# Designing a minibinder for the copper chaperone PCu(A)C

Target, PCu(A)C from Pseudomonadota: MTYRMLLTLAAVVAVPASAQDVRSGSLTVTSPWSRATAPRATVGAGFLTIRNGDAQADRLVSVTSPRAERVEIHAMSMKNGVMRMRPLANGVTVPPQRATTLAPGGNHLMLMGLKAPLKAGERVPVTLRFARAGLVTTQLVVGSAGAAAPMGSHEGHH

Starting binder: MKVSEKDGTVSVEVDMEFLKKYSKPGVSDEVTRENIALAAAYFLSKGKPLKEIIADFEESLKD

Structure prediction before any mutation:
Amino acid sequence: MTYRMLLTLAAVVAVPASAQDVRSGSLTVTSPWSRATAPRATVGAGFLTIRNGDAQADRLVSVTSPRAERVEIHAMSMKNGVMRMRPLANGVTVPPQRATTLAPGGNHLMLMGLKAPLKAGERVPVTLRFARAGLVTTQLVVGSAGAAAPMGSHEGHH
Amino acid sequence: MKVSEKDGTVSVEVDMEFLKKYSKPGVSDEVTRENIALAAAYFLSKGKPLKEIIADFEESLKD
């Protein structure tokens, strides 16, 4: 029992969600997800990570989805029980050789005017417009209403 | 629930009684506050009066 199982444990860590990863040149969109909504909800959130392998910065300028009347990019924070949200009219910068994450409690997509509730297990198409890379289409994977991270047992890691 | 807007920033404050009323099993208080803030921002963007925001949010939660 050399405990080689510990060695193989390390190798499993990288089960990529590559079926959800979308590449456009040196730009990769990974881990796109959302939460299930109440049946009459009119708004939803979207989250994802953008990796820029290019030597030059890029910028997520706008987002659209056929499932919503409008998608906005927002910043969110909470202090002393007050939640503050504002649109990021200039989008989100993705520095060269870096990643930018849209996650709960921070920058995120706001899917406004949902045409139908989001149900766990659905895939919601979104089209991201980048200043340099152009259009990138992916699908948000809808998790549970209480999800804090993309699907899987990795919620406690980041 | 108090909702205000200043310089494009929407501020939402939810007291504990409101939060308990609309909390759901398996959904943290943090996620519940996020959902309330998202709804408030949406209804404000449609030009709704602040006094209607609470009613619209409550309606959006009905099964």

None of these binders has been made or assayed, so all structures and binding effects are predictions.

## Helix 2 and its surroundings

Q: Binder E34 salt-bridges target R35, hydrogen-bonds to the G105 backbone and touches M76; binder A37 lies against target M83 and M85. What follows from E to Q at position 34 and A to I at position 37?

A: Predicted affinity rises, and this design becomes the baseline. Q34 hydrogen-bonds to target R35 and touches M76 and M83, while I37 adds target M76 and R84 to its contacts. Better filling of this methionine-rich surface may outweigh the lost salt bridge.

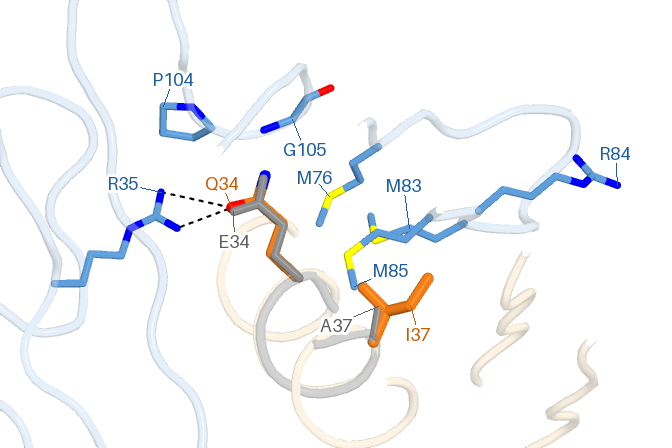
Substitutions at 34 and 37 near target R35, M76 and M83, with old side chains gray, new ones orange and target residues blue. These views use one predicted model apiece and draw its polar contacts as dashes; the text counts only contacts that most of the models share.

Q: Binder R33 touches target M83, I37 sits among the target's methionines, and L61 grazes target A38. How do R to K at position 33, I to F at 37 and L to E at 61 fare?

A: The design is much less likely to bind, by the model. All three positions keep their partners, so the contacts leave the size of the drop unexplained.

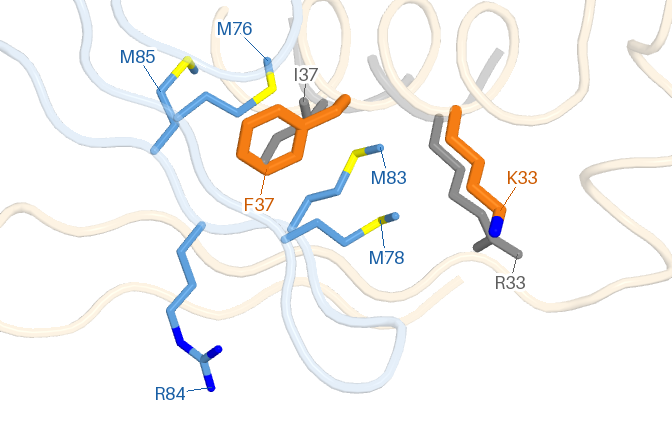
K33 and F37 beside target M76, M83 and M85.

Q: Binder V31 rests on target R35, A39 brushes target V43, and A41 brushes target M85 and M110. What about V to M at position 31, A to V at 39 and A to S at 41?

A: Predicted affinity falls steeply. These contacts persist, but binder Q34 loses its hydrogen bond to target R35. The longer M31 may disturb it, and serine may suit the nonpolar site poorly.

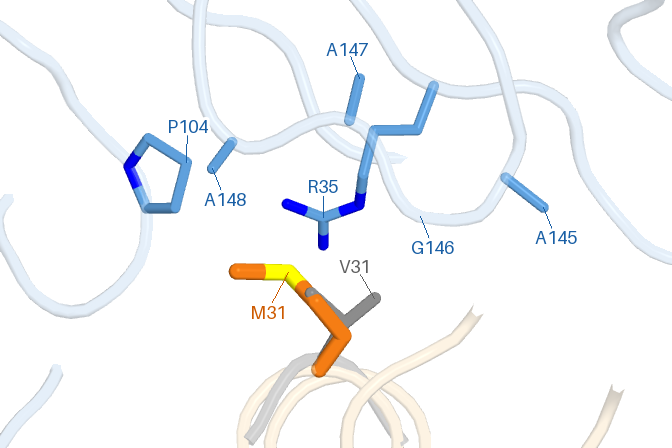
V to M at position 31, near target R35 and G146.

Q: Binder E13 touches target V82, Y42 covers target T42, V43, M112 and G113, and S45 skims target R70 and M112. What comes of E to A at position 13, Y to H at 42 and S to V at 45?

A: The set is predicted to be very damaging. H42 retains only target V43 and M112, A13 makes faint contact, and V45 has no steady partner. The smaller ring probably covers the patch less well.

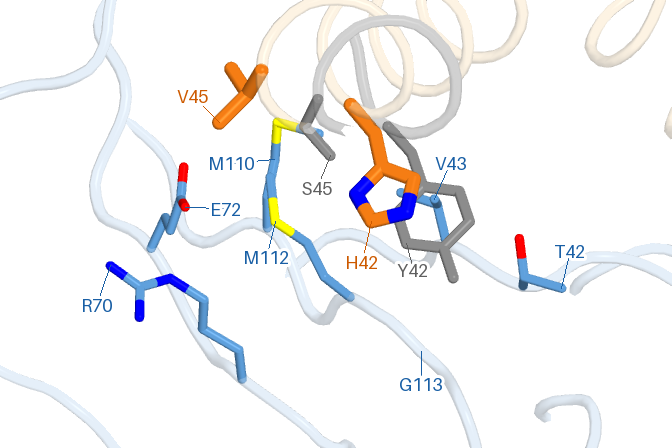
H42 and V45 with target V43, R70 and M112.

## Strand 2 and the flanking helices

Q: Binder V10 pairs its backbone with target M85, and A39 lightly touches target V43. What is the effect of V to A at position 10 and A to G at 39?

A: They are predicted to diminish binding greatly, although both contacts survive. The cause may lie within the binder, since valine favors strands and glycine tends to loosen helices.

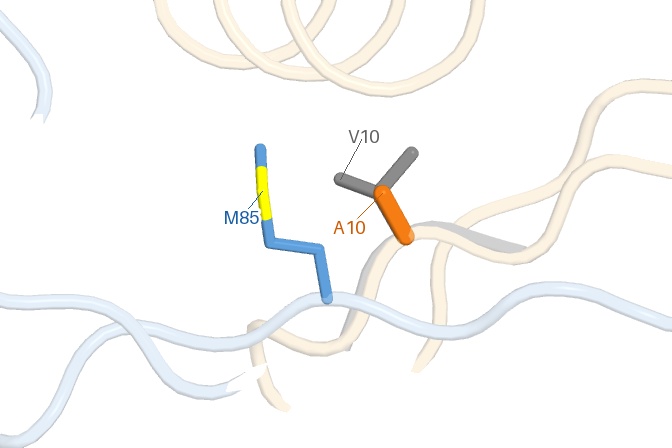
V to A at position 10, beside target M85.

Q: Binder V31 meets target R35, R33 meets target M83, and S60 grazes target A38, R40 and A41. How does the design respond to V to I at position 31, R to Y at 33 and S to L at 60?

A: The substitutions are predicted to be tolerated, with little change, and are not kept. I31 adds target G146, and Y33 adds target M78 and a hydrogen bond to the G81 backbone. L60 has no steady partner, and binder E59 loses its salt bridge to target R40, so gains and losses may cancel.

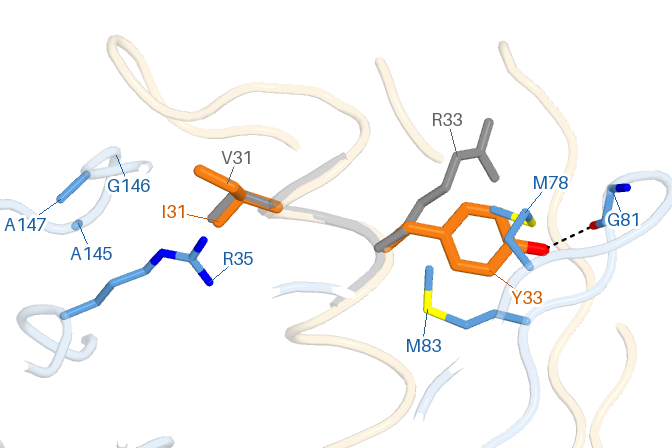
I31 and Y33 near target R35, G146, M78 and G81.

Q: Binder T9 leans on target R84, and V12 pairs its backbone with target M83. What happens with T to S at position 9 and V to L at 12?

A: Predicted affinity falls. The pairing holds, but S9 only skims target M85 and R86, and binder I37 loses target M76. Threonine's methyl group may be useful against the R84 side chain.

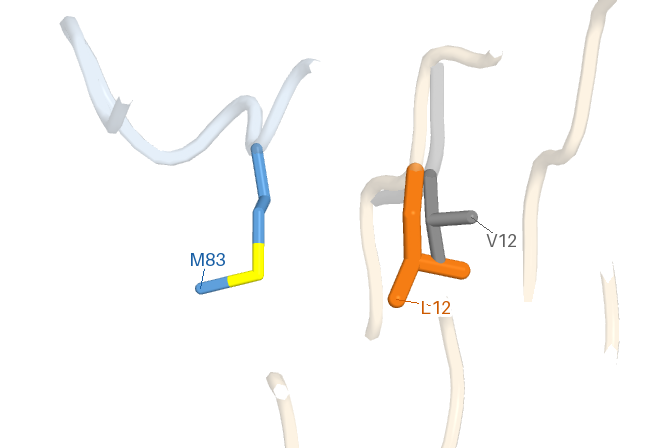
V to L at position 12, beside target M83.

Q: Binder R33 contacts target M83, L38 contacts target V43, M85 and M110, and Y42 lies over the target patch around M112. What results from R to M at position 33, L to K at 38 and Y to E at 42?

A: These are predicted to impair binding severely. The binder adopts a different pose, with M33 against target M83, R84 and M85 and no steady contact from K38 or E42. Charges on this largely nonpolar surface are a likely cause, because burying them sacrifices hydration.

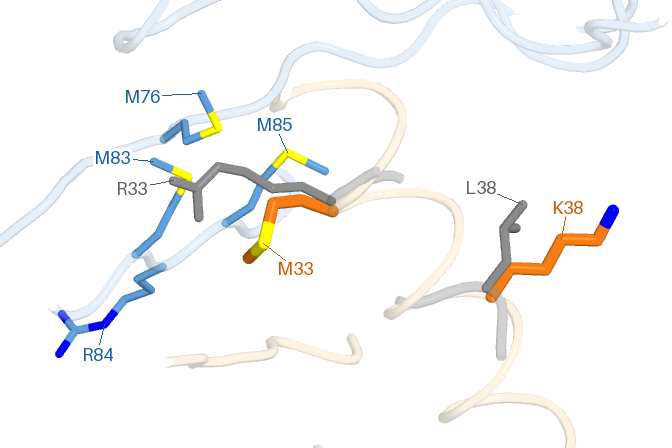
Substitutions at 33 and 38 near target M83 and M85, with the old binder superimposed on the new pose.

Q: Binder V12 pairs with target M83, V27 touches target A145 and G146, and S60 lies lightly on the target loop around R40. What about V to M at position 12, V to L at 27 and S to A at 60?

A: Predicted affinity stays about level, and the baseline stands. M12 adds side-chain contact with target M83, perhaps offsetting losses: L27 keeps only target A145, A60 disengages, and binder E59 leaves target R40.

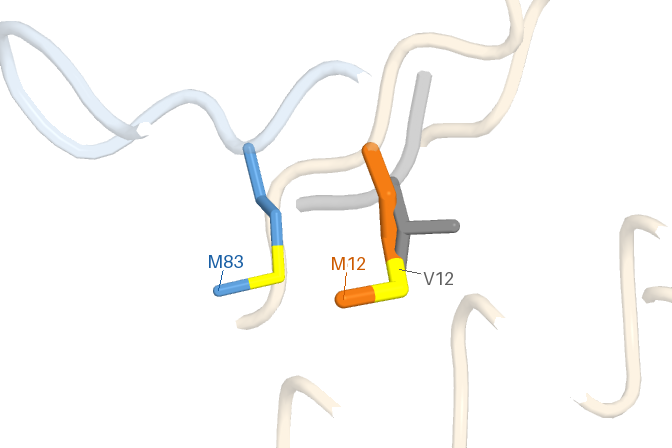
V to M at position 12, next to target M83.

Q: Binder V12 and E13 run alongside target M83 and V82. How do V to Y at position 12 and E to F at 13 fare?

A: The design is less likely to bind, by the model. Backbone pairing remains, but F13 moves to target G81, binder Q34 and I37 lose target M76, and I37 also loses R84. The two rings may shift helix 2 on the target.

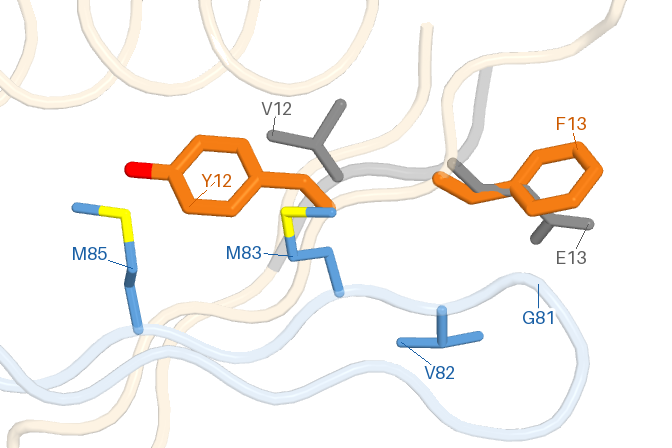
Y12 and F13 with target G81, V82 and M83.

## The edges of the helix 2 face

Q: Binder A41 grazes target M85 and M110, Y42 spans target T42, V43, M112 and G113, and K62 brushes target A38, P39 and R40. What follows from A to G at position 41, Y to Q at 42 and K to Q at 62?

A: Predicted affinity drops sharply. Q42 hydrogen-bonds to target T42 and touches V43 but gives up M112 and G113. Q62 disengages, and binder L38 loses target M85. A hydrogen bond seems a poor exchange for a broad ring, although G41 may also weaken the helix.

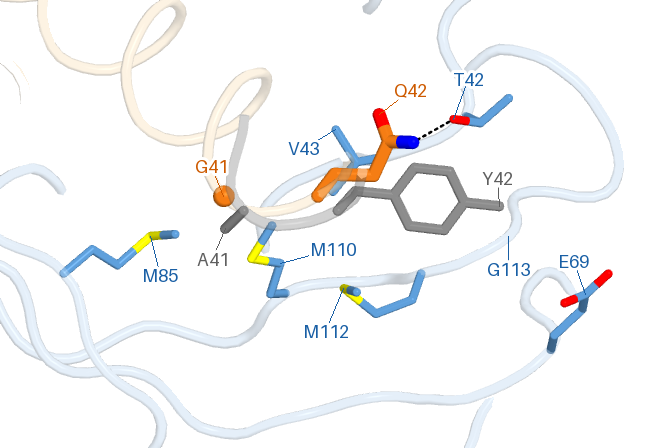
G41 and Q42 near target T42, V43, M110 and M112.

Q: Binder S11 skims target V82, M83 and R84, V31 rests on target R35, and I53 has no steady target partner. What comes of S to A at position 11, V to I at 31 and I to V at 53?

A: The trio is predicted to boost binding, and this design becomes the baseline. I31 extends to target G146, while contacts at 11 and 53 are unchanged. The extra carbon may help, but I31 also appeared in a design with no net gain, so it cannot take sole credit.

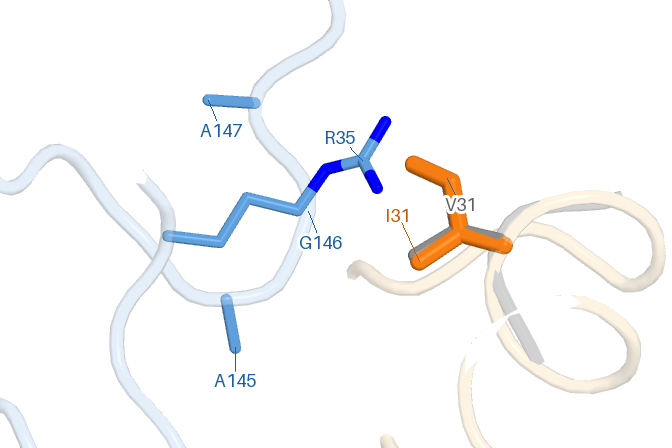
V to I at position 31, near target R35 and G146.

## Loop contacts and the methionine-rich strands

Q: Binder E13 touches target V82, E30 grazes target M83, and S60 grazes the target loop around R40. What is the effect of E to K at position 13, E to L at 30 and S to E at 60?

A: They are predicted to impair binding. K13 keeps target V82, L30 makes only faint contact, and E60 lies against target R40 and A41 and hydrogen-bonds to T42. However, binder S45 loses its hydrogen bond to target R70, and E59 packs less against target R40. These losses may outweigh the gains.

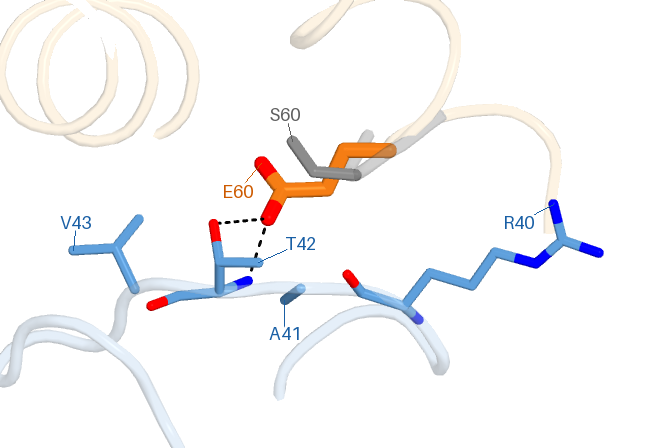
S to E at position 60, with target R40, A41 and T42.

Q: Binder K24 brushes target A38, R33 lies on target M78 and M83, and A41 skims target M85 and M110. What about K to P at position 24, R to Y at 33 and A to G at 41?

A: Predicted affinity falls. Y33 adds hydrogen bonds to the target backbone at G81 and M83, but P24 disengages and the bond from binder S45 to target R70 disappears. Since Y33 appeared earlier without a net loss, proline or glycine may be unsettling the binder's shape.

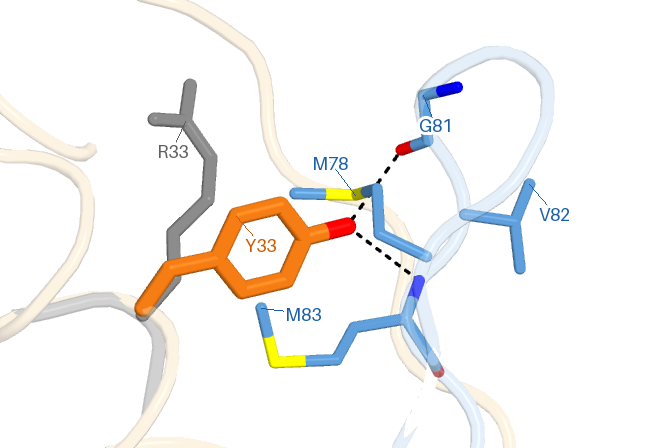
R to Y at position 33, near target M78, G81 and M83.

Q: Binder V12 pairs with target M83, I31 contacts target R35 and G146, and A41 lies near target M85 and M110. What results from V to L at position 12, I to E at 31 and A to M at 41?

A: This design is far less likely to bind, by the model. No reliable bound arrangement emerges, so its contacts cannot be read. Crowding at 41 or lost nonpolar contact at 31 might contribute.

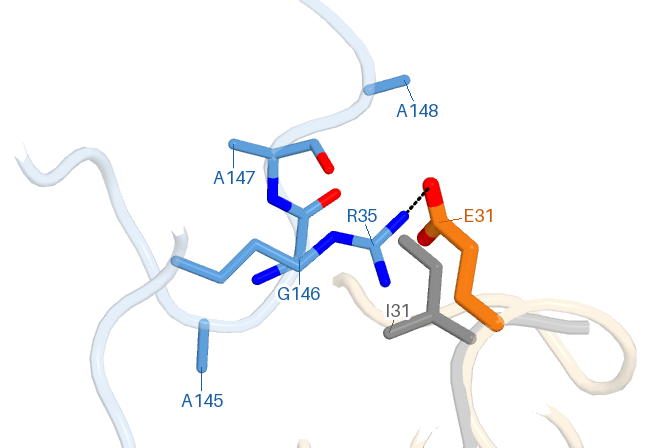
I to E at position 31, with target R35 and G146.

Q: Binder E13 meets target V82, I37 meets target M83, R84 and M85, and D63 grazes target P39 and R40. What happens with E to K at position 13, I to A at 37 and D to Q at 63?

A: The combination is predicted to be damaging. K13 keeps target V82, Q63 grazes only target R40, and A37 loses target R84. Alanine probably underfills this site, though K13 also accompanied an earlier decline.

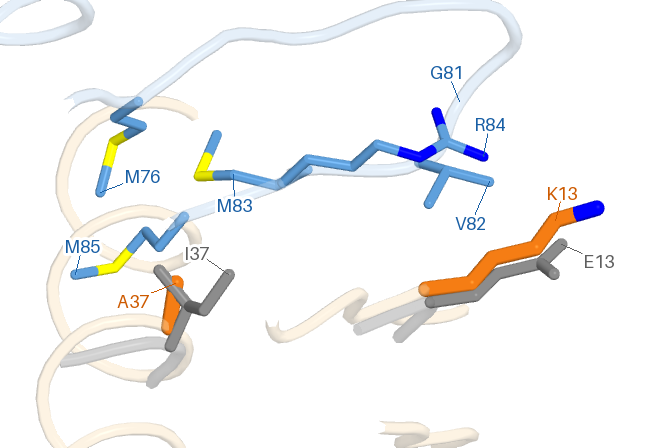
A37 and K13 beside target V82, M83, R84 and M85.

## The interface as a whole

The best design carries S to A at position 11, V to I at 31, E to Q at 34, A to I at 37 and I to V at 53. Its predicted affinity is far above the starting binder's, and its interface is modelled with confidence.

Final binder: MKVSEKDGTVAVEVDMEFLKKYSKPGVSDEITRQNIILAAAYFLSKGKPLKEVIADFEESLKD

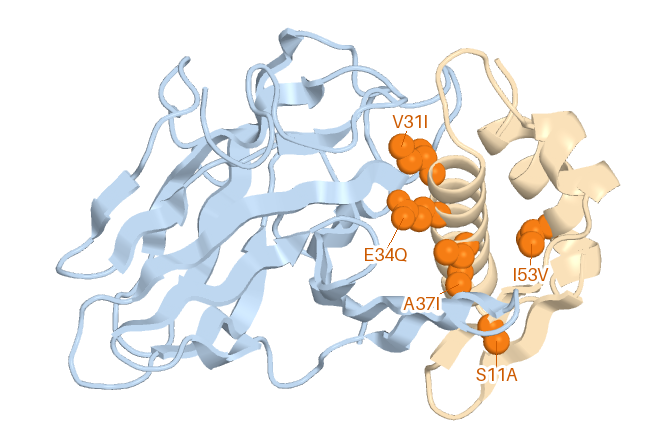
The final complex, with the target pale blue, the binder pale orange and side chains that differ from the start as orange spheres.

The predictions favor a binder strand whose V10 and V12 pair with the backbone of target M85 and M83, flanked by T9 on target R84 and E13 on target V82. On helix 2, they favor aliphatic I37 and L38 against the target's methionines and aromatic Y42 over target T42, M112 and G113. Binder I31 and Q34 meet target R35 with nonpolar contact and a hydrogen bond, respectively. At the rim, binder S45 hydrogen-bonds to target R70 and E59 salt-bridges target R40.

Because substitutions came in groups, individual preferences are inferences. The predictions argue against charges at binder positions 38 and 42, losing the tyrosine at 42, shrinking 10, putting alanine or phenylalanine at 37, and replacing the alanines at 39 and 41.